Single substitutions in a minibinder against a GCN5-related N-acetyltransferase

The target is a GCN5-related N-acetyltransferase from Exiguobacterium, with the sequence: MEIRIIQAPEVISLRHEVLRPNQPIEMCTYPDDQREGTFHLGGIKDGHIVAVGTFIQRSHETYPELTYQLRGMATSPAVRGEGYGKALLEEARNRLKAQGADGWWCNARLVAVPFYERLGLTVASESFEIEGIGPHHIMVDRF

The starting minibinder has the sequence: GMSKEEIEEEFKARIAEYDKEHGLSPDFIDEAFEDMNIAYDDGGPEELEEFMELFFRELEALLERRRRQ

Predicted structure:
């Protein structure tokens, strides 16, 4: 299974197909895609990008040692269940650990926490409300 | 029970209906599908259906709070 650094434009197609299927493709760029230190990973199968994820260099306010935020993780329907999501996160962990980073974080909706836990993340915070979005935990991977 | 493919199609259709009726932010929609994608990849059909039920129960509660404000 091949996971590699890809460029920001290369994440857009899967984000559109998987994450924002009912919106114009121009809505699938994040402002932070071009933020200093941000990198994007892609899972490759038969020469095609079939999974993507973006690691934004942004320290969490409460956990400032966690210097990266995961966003935009999407896996093509064609390869779901084949482990590309987990492999993508393992590659990110290996790269960030080699750089001397202490870990990364994401906001996880309360109902999704068990699935993030099976990917190897742990709950770092009590639940909190994001206004207009709902109850969440901070989920982390600490090295 | 529903297959995982059927559950995902229902989730997508219901998000579109709620968005049309209530106006969901792009960030909410993005996160909703991020969560569905992770749950689909890692869970079985029963777990995915339970995720969908809980998700929309929380969305209804969120929209009820918005309506009162």
């Amino acid at each position: 299974m091949e996971i590699r650094i890809i460029q920001a434009p290369e994440v857009i197609s899967l984000r559109h197909e998987v994450l924002r299927p009912n919106q114009p493709i121009e809505m699938c760029t994040y402002p932070d895609d071009q933020r200093e230190g941000t990198f994007h990973l892609g899972g490759i199968k038969d020469g095609h990008i079939v999974a993507v994820g973006t690691f934004i260099q942004r320290s969490h306010e409460t956990y400032p040692e966690l210097t990266y935020q995961l966003r935009g993780m999407a896996t093509s329907p064609a390869v779901r269940g084949e482990g590309y999501g987990k492999a993508l996160l393992e590659e990110a962990r290996n790269r960030l650990k080699a750089q001397g980073a202490d870990g990364w974080w994401c906001n996880a909706r309360l109902v999704a926490v068990p699935f993030y836990e099976r990917l190897g993340l742990t709950v770092a915070s009590e639940s909190f409300e994001i206004e207009g979005i709902g109850p969440h935990h901070i989920m982390v991977d600490r090295f | 029970g529903m297959s995982k493919e059927e559950i995902e199609e229902e989730f997508k259709a219901r998000i579109a209906e709620y968005d049309k009726e209530h106006g969901l932010s792009p960030d909410f929609i993005d996160e909703a599908f991020e969560d569905m994608n992770i749950a689909y990849d890692d869970g079985g059909p029963e777990e995915l259906e339970e995720f969908m039920e809980l998700f929309f129960r929380e969305l209804e509660a969120l929209l009820e709070r918005r309506r009162r404000q």

Every structure and every judgement about binding below comes from computation, and none from experiment.

The first mutant carries A32Q in the binder's second helix, where Ala32 only grazes the target's Arg109. It is predicted to bind worse than the starting design. Gln32 forms a hydrogen bond to Arg109, but its neighbour Glu31 loses both a salt bridge to that arginine and a hydrogen bond to the target's His136. The new contact seems to displace more valuable ones.

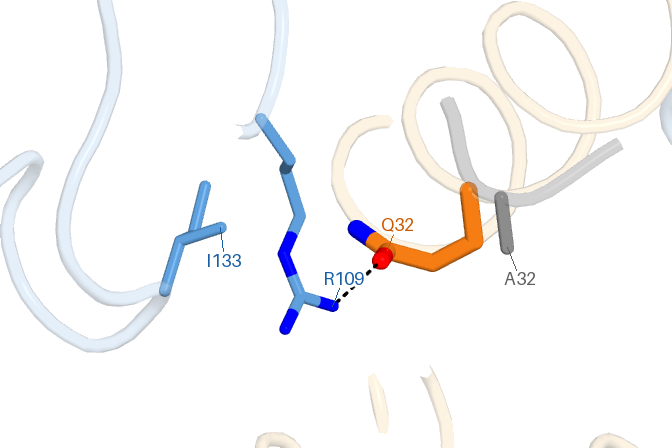
A32Q beside target Arg109 and Ile133, with the old side chain in gray, the new one in orange and target residues in blue. Throughout, dashed lines are the polar contacts of just the one model drawn; the text goes by what most predictions agree on, which may be fewer bonds.

In the third helix, E58Y replaces a glutamate that rests against the target's Pro135. This mutant is expected to be a much weaker binder than the starting design. It cannot be placed reliably on the target, so there are no contacts from which to explain the loss.

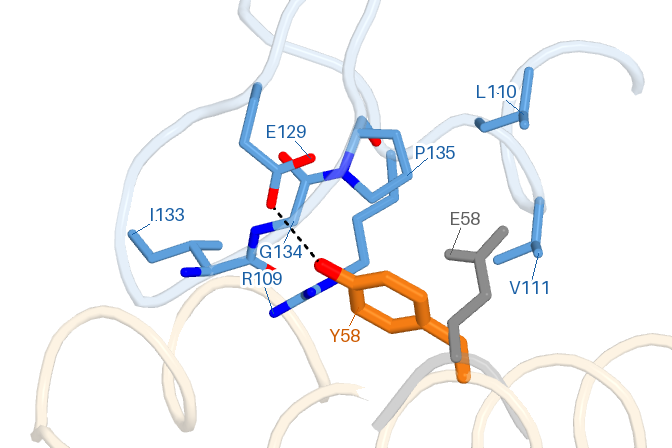
E58Y among target residues including Arg109, Val111 and Pro135.

Asp35, in the binder's second helix, forms a salt bridge with the target's Arg109, a hydrogen bond with its Tyr116 and a packing contact with its Ala112. The D35M mutant underperforms the starting design by a wide margin in silico, and its position on the target is uncertain. Methionine can reproduce neither polar interaction of the carboxylate, which plausibly accounts for the result.

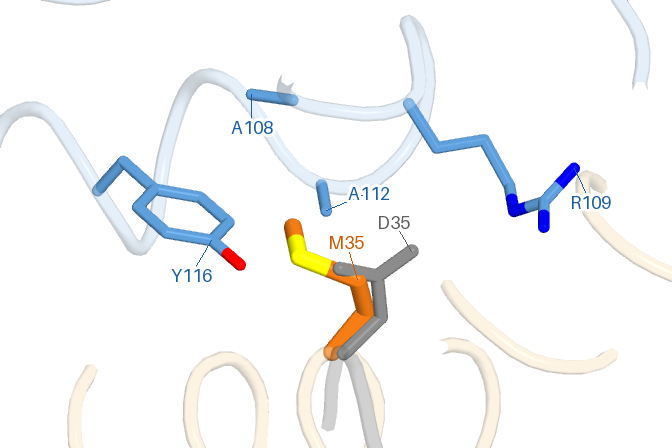
D35M laid onto the earlier design's pose, with target Ala108, Arg109, Ala112 and Tyr116.

The substitution E8R reverses the charge of a first-helix residue that pairs with the target's Arg80. The mutant is predicted to bind worse than the starting design. Arg8 makes hydrogen bonds to the target backbone at Glu17 and Val18, and the binder's Glu5 takes over the salt bridge. Arg8 also lies against Arg80, however, and exchanging attraction for repulsion there probably outweighs these gains.

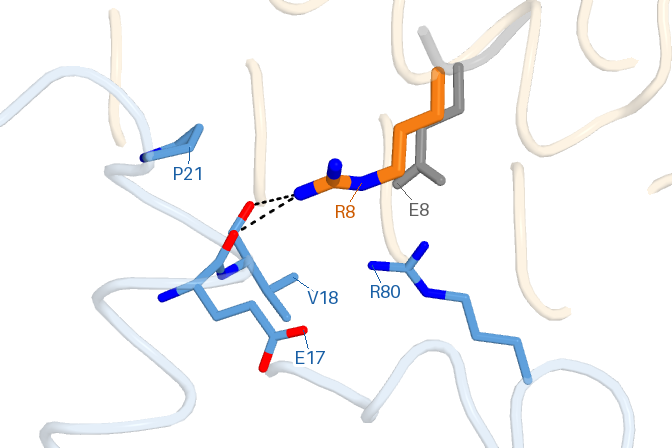
E8R with target Glu17, Val18, Pro21 and Arg80.

F55I puts a smaller, branched side chain in place of a third-helix ring that leans on the target's Arg109. Predicted binding is about the same, and the starting design is retained. Ile55 hardly reaches the target's Arg109 and Val111, but among several other shifts, the binder's Phe28 now packs against Arg109 and may compensate.

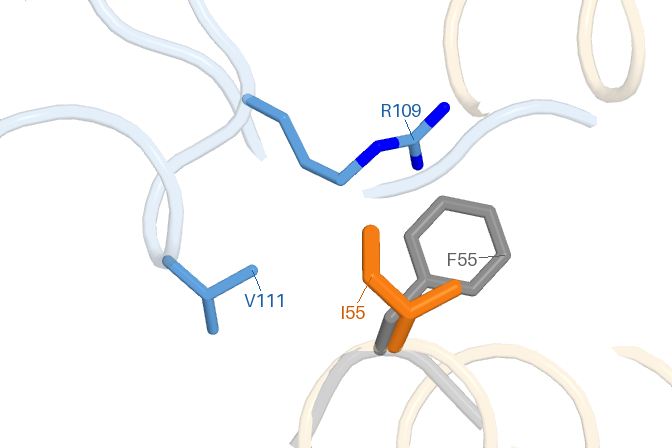
F55I beside target Arg109 and Val111.

D30E lengthens an acidic side chain in the second helix by one methylene group. Asp30 forms salt bridges with the target's Arg20 and Arg71, accepts a hydrogen bond from its Tyr30, and packs against its Leu19, Arg20 and Tyr30. The mutant is expected to be a much stronger binder and becomes the best design so far, so D30E is carried forward. Glu30 keeps the same partners, while the backbone of the binder's Pro26 gains a hydrogen bond to the target's Gln23 and some packing is lost further along the helix. These changes do not readily explain so large a gain. The longer side chain may simply meet both arginines with better geometry.

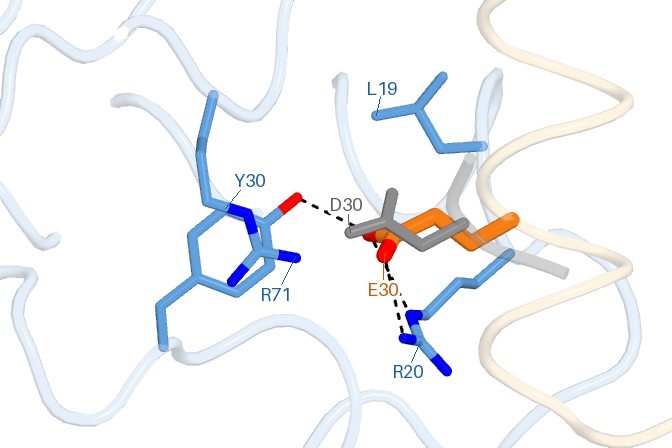
D30E with target Leu19, Arg20, Tyr30 and Arg71.

On this new background, F28E introduces an acid where the binder's Phe28 lies against the target's Arg109 and Ile133. The mutant is predicted to bind far worse than the best design so far. Glu28 still touches Ile133 and its backbone forms a hydrogen bond with Arg109, but it neither packs against the arginine nor forms a salt bridge with it. Despite the nearby positive charge, the site appears to prefer a broad nonpolar surface.

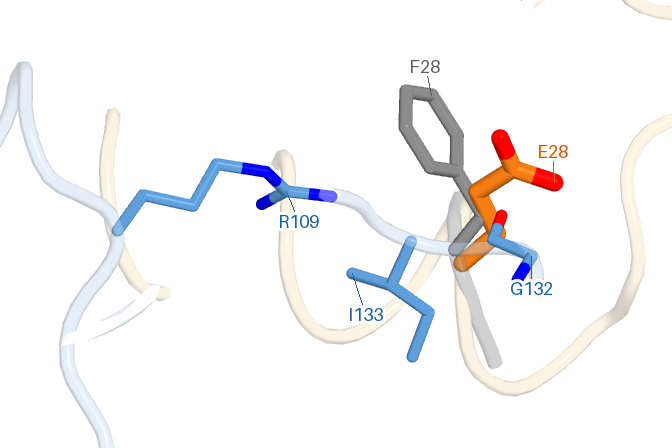
F28E with target Arg109, Gly132 and Ile133.

In the binder's third helix, Glu47 contacts the target's Phe115 and forms a salt bridge with its Arg118. With E47M, the design underperforms in silico. Met47 packs against both residues but cannot pair with the arginine's charge, which suggests that nonpolar contact is an inadequate replacement for the salt bridge here.

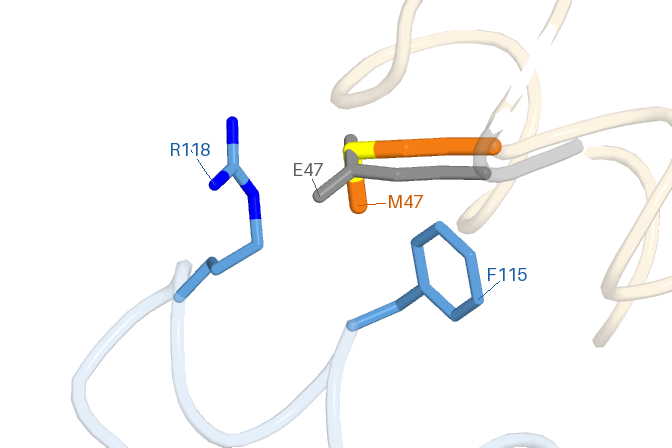
E47M beside target Phe115 and Arg118.

E31R reverses a charge in the second helix, where Glu31 pairs with the target's Arg109 and both packs against and hydrogen-bonds to its His136. The result is expected to be a weaker binder. Arg31 keeps a hydrogen bond to His136, adds one to the target backbone at Asn107 and touches the target's Ile133. The salt bridge is gone, however, and as at binder position 8, new hydrogen bonds apparently do not make up for removing an acid beside an arginine.

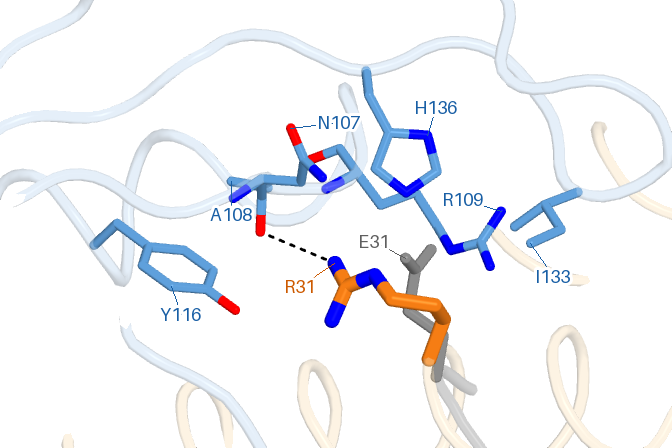
E31R among target residues including Asn107, Arg109, Ile133 and His136.

E8S returns to the binder glutamate that pairs with the target's Arg80, this time with a small, neutral side chain. The mutant is predicted to bind worse than the best design so far. Ser8 scarcely reaches Arg80. Since serine brings no repelling charge, the two substitutions at this position together suggest that the salt bridge from Glu8 is useful in itself.

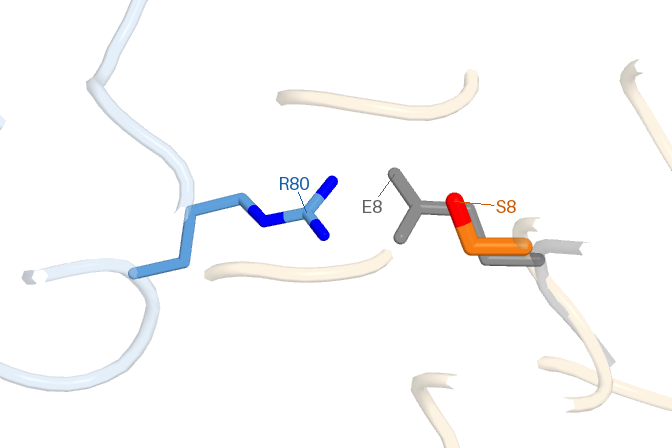
E8S beside target Arg80.

Ile38, in the binder's second helix, sits against the target's Phe115 and Tyr116, and I38F enlarges it to an aromatic ring. This mutant underperforms in silico. Phe38 keeps the contact with Tyr116 and reaches the target's Met73 and Leu119, but it leaves Phe115, and the adjacent binder residue Asn37 loses its packing against the target's Val18. The ring may be too bulky to fit without disturbing the helix's other contacts.

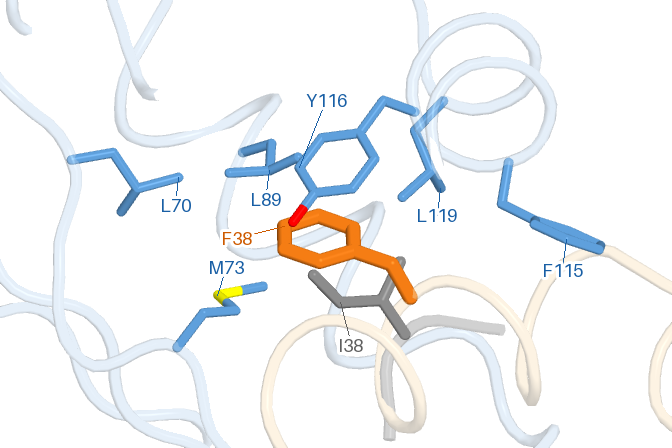
I38F among target residues including Met73, Phe115, Tyr116 and Leu119.

F28I keeps binder position 28 hydrophobic while removing the ring that contacts the target's Arg109 and Ile133. The mutant is expected to be a weaker binder than the best design so far. Ile28 packs against Ile133 alone. The penalty is smaller than with glutamate, consistent with a site that favors nonpolar side chains and is best served by one broad enough to reach Arg109 as well.

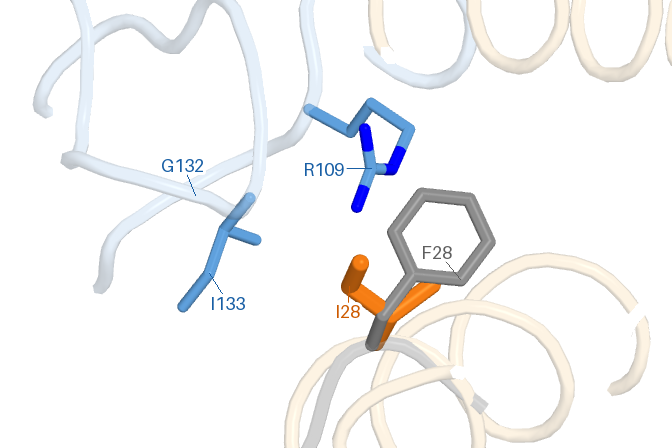
F28I with target Arg109, Gly132 and Ile133.

A39V adds two methyl groups to a second-helix alanine that touches the target's Phe115. The mutant is predicted to bind worse. Val39 still touches Phe115 and its neighbours gain some packing, but in the binder's third helix Phe51 loses contact with Phe115, and Phe55 with the target's Val111. The branched side chain may hold that helix slightly away from the target.

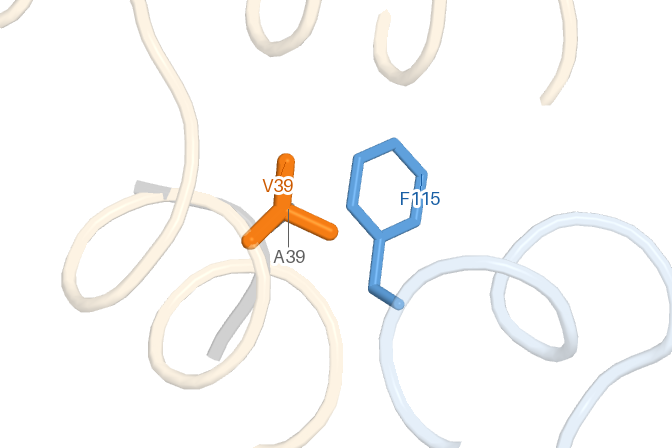
A39V beside target Phe115.

E58F places a ring at a third-helix position where, in the best design so far, the glutamate only brushes the target's Val111 and Pro135. In silico, the mutant underperforms. Phe58 packs against both residues and the target's Leu110, so its contacts do not explain the decline. Tyrosine was also unfavorable here, on the starting background, which hints that the position suits a flexible, charged residue better than an aromatic one.

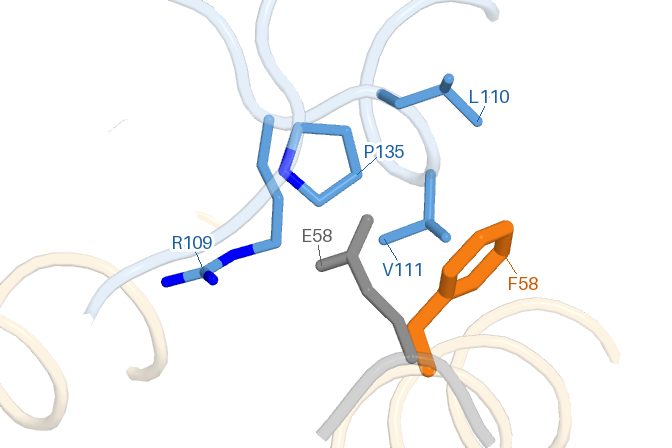
E58F with target Arg109, Leu110, Val111 and Pro135.

D42E lengthens the acid at the end of the second helix, where Asp42 at this stage engages the target's Arg118 only through a hydrogen bond from its own backbone. The mutant outperforms the best design so far in silico, and D42E is carried forward alongside D30E. Glu42 keeps that bond and also packs against the target's Phe115, Arg118 and Leu119. No new salt bridge appears, so the benefit probably comes from the extra reach onto this target helix.

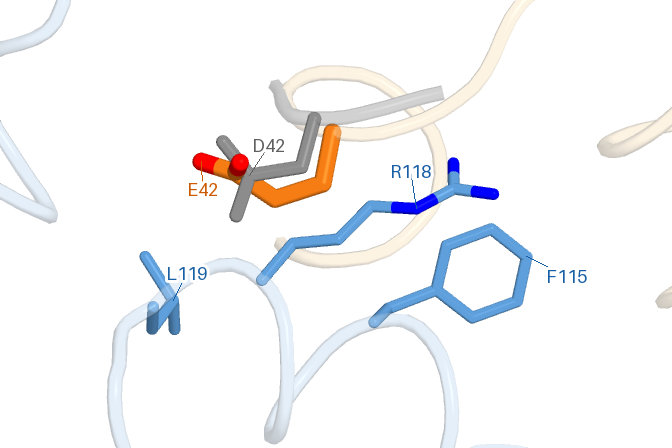
D42E with target Phe115, Arg118 and Leu119.

N37S shortens a second-helix residue that packs against the target's Val18 and forms a hydrogen bond with the target backbone at Thr75. The mutant is predicted to bind about as well as the best design so far, and the substitution is not kept. Ser37 makes only glancing contact with the target's Val18, Ala74, Thr75 and Arg80, suggesting that the asparagine's interactions contribute little on balance.

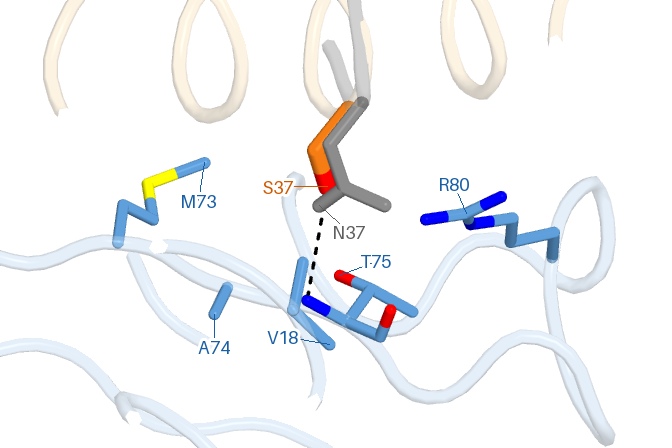
N37S with target Val18, Met73, Ala74, Thr75 and Arg80.

D27E extends an aspartate near the start of the second helix that forms a salt bridge with the target's Arg20. Predicted binding is essentially unchanged, and Asp27 stays. Glu27 only skims Arg20 and the target's Ile133, so this salt bridge seems dispensable, perhaps because the binder's Glu30 also engages Arg20. The hydrogen bond between binder Pro26 and target Gln23 disappears too. It was also lost in every underperforming mutant after D30E, but its loss here without a penalty argues against it being their common cause.

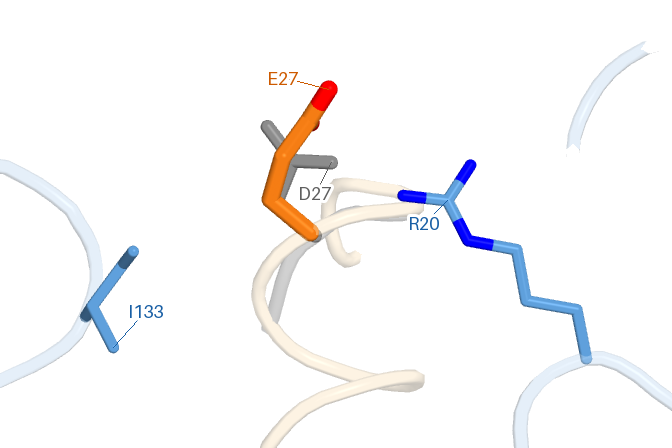
D27E beside target Arg20 and Ile133.

The best design overall combines D30E and D42E and is expected to be a much stronger binder than the starting design, with a confidently modelled interface. Its sequence is: GMSKEEIEEEFKARIAEYDKEHGLSPDFIEEAFEDMNIAYDEGGPEELEEFMELFFRELEALLERRRRQ

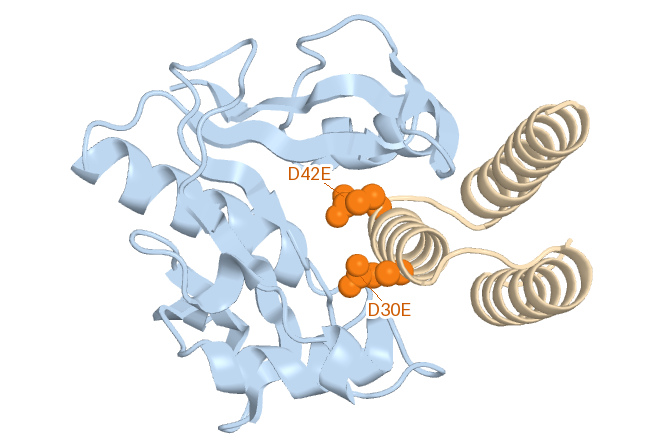
The whole final complex, with the target in pale blue, the binder in pale orange and the side chains of D30E and D42E as orange spheres.

Taken together, the predictions favor a binder that presents acids to the target's arginines, mainly from its second helix. Binder Glu30 pairs with target Arg20 and Arg71, and binder Glu31 and Asp35 with target Arg109. From the flanking helices, Glu8 and Glu47 pair with target Arg80 and Arg118, respectively. Length matters as well as charge, since glutamate is preferred to aspartate strongly at binder position 30 and clearly at 42, though it makes no evident difference at 27. Among the binder's nonpolar residues, the predictions favor phenylalanine at 28, against target Ile133, and isoleucine at 38 and alanine at 39, against target Phe115. Binder positions 37 and 55 tolerate the smaller residues tried.

The predictions argue against neutralizing or reversing the acids at binder positions 8, 31, 35 and 47, removing the ring at 28, adding bulk at 32, 38 or 39, and placing an aromatic residue at 58. Several such substitutions gain contacts and are still predicted to bind worse, whereas both favored substitutions keep an existing charge and extend its reach by a single carbon.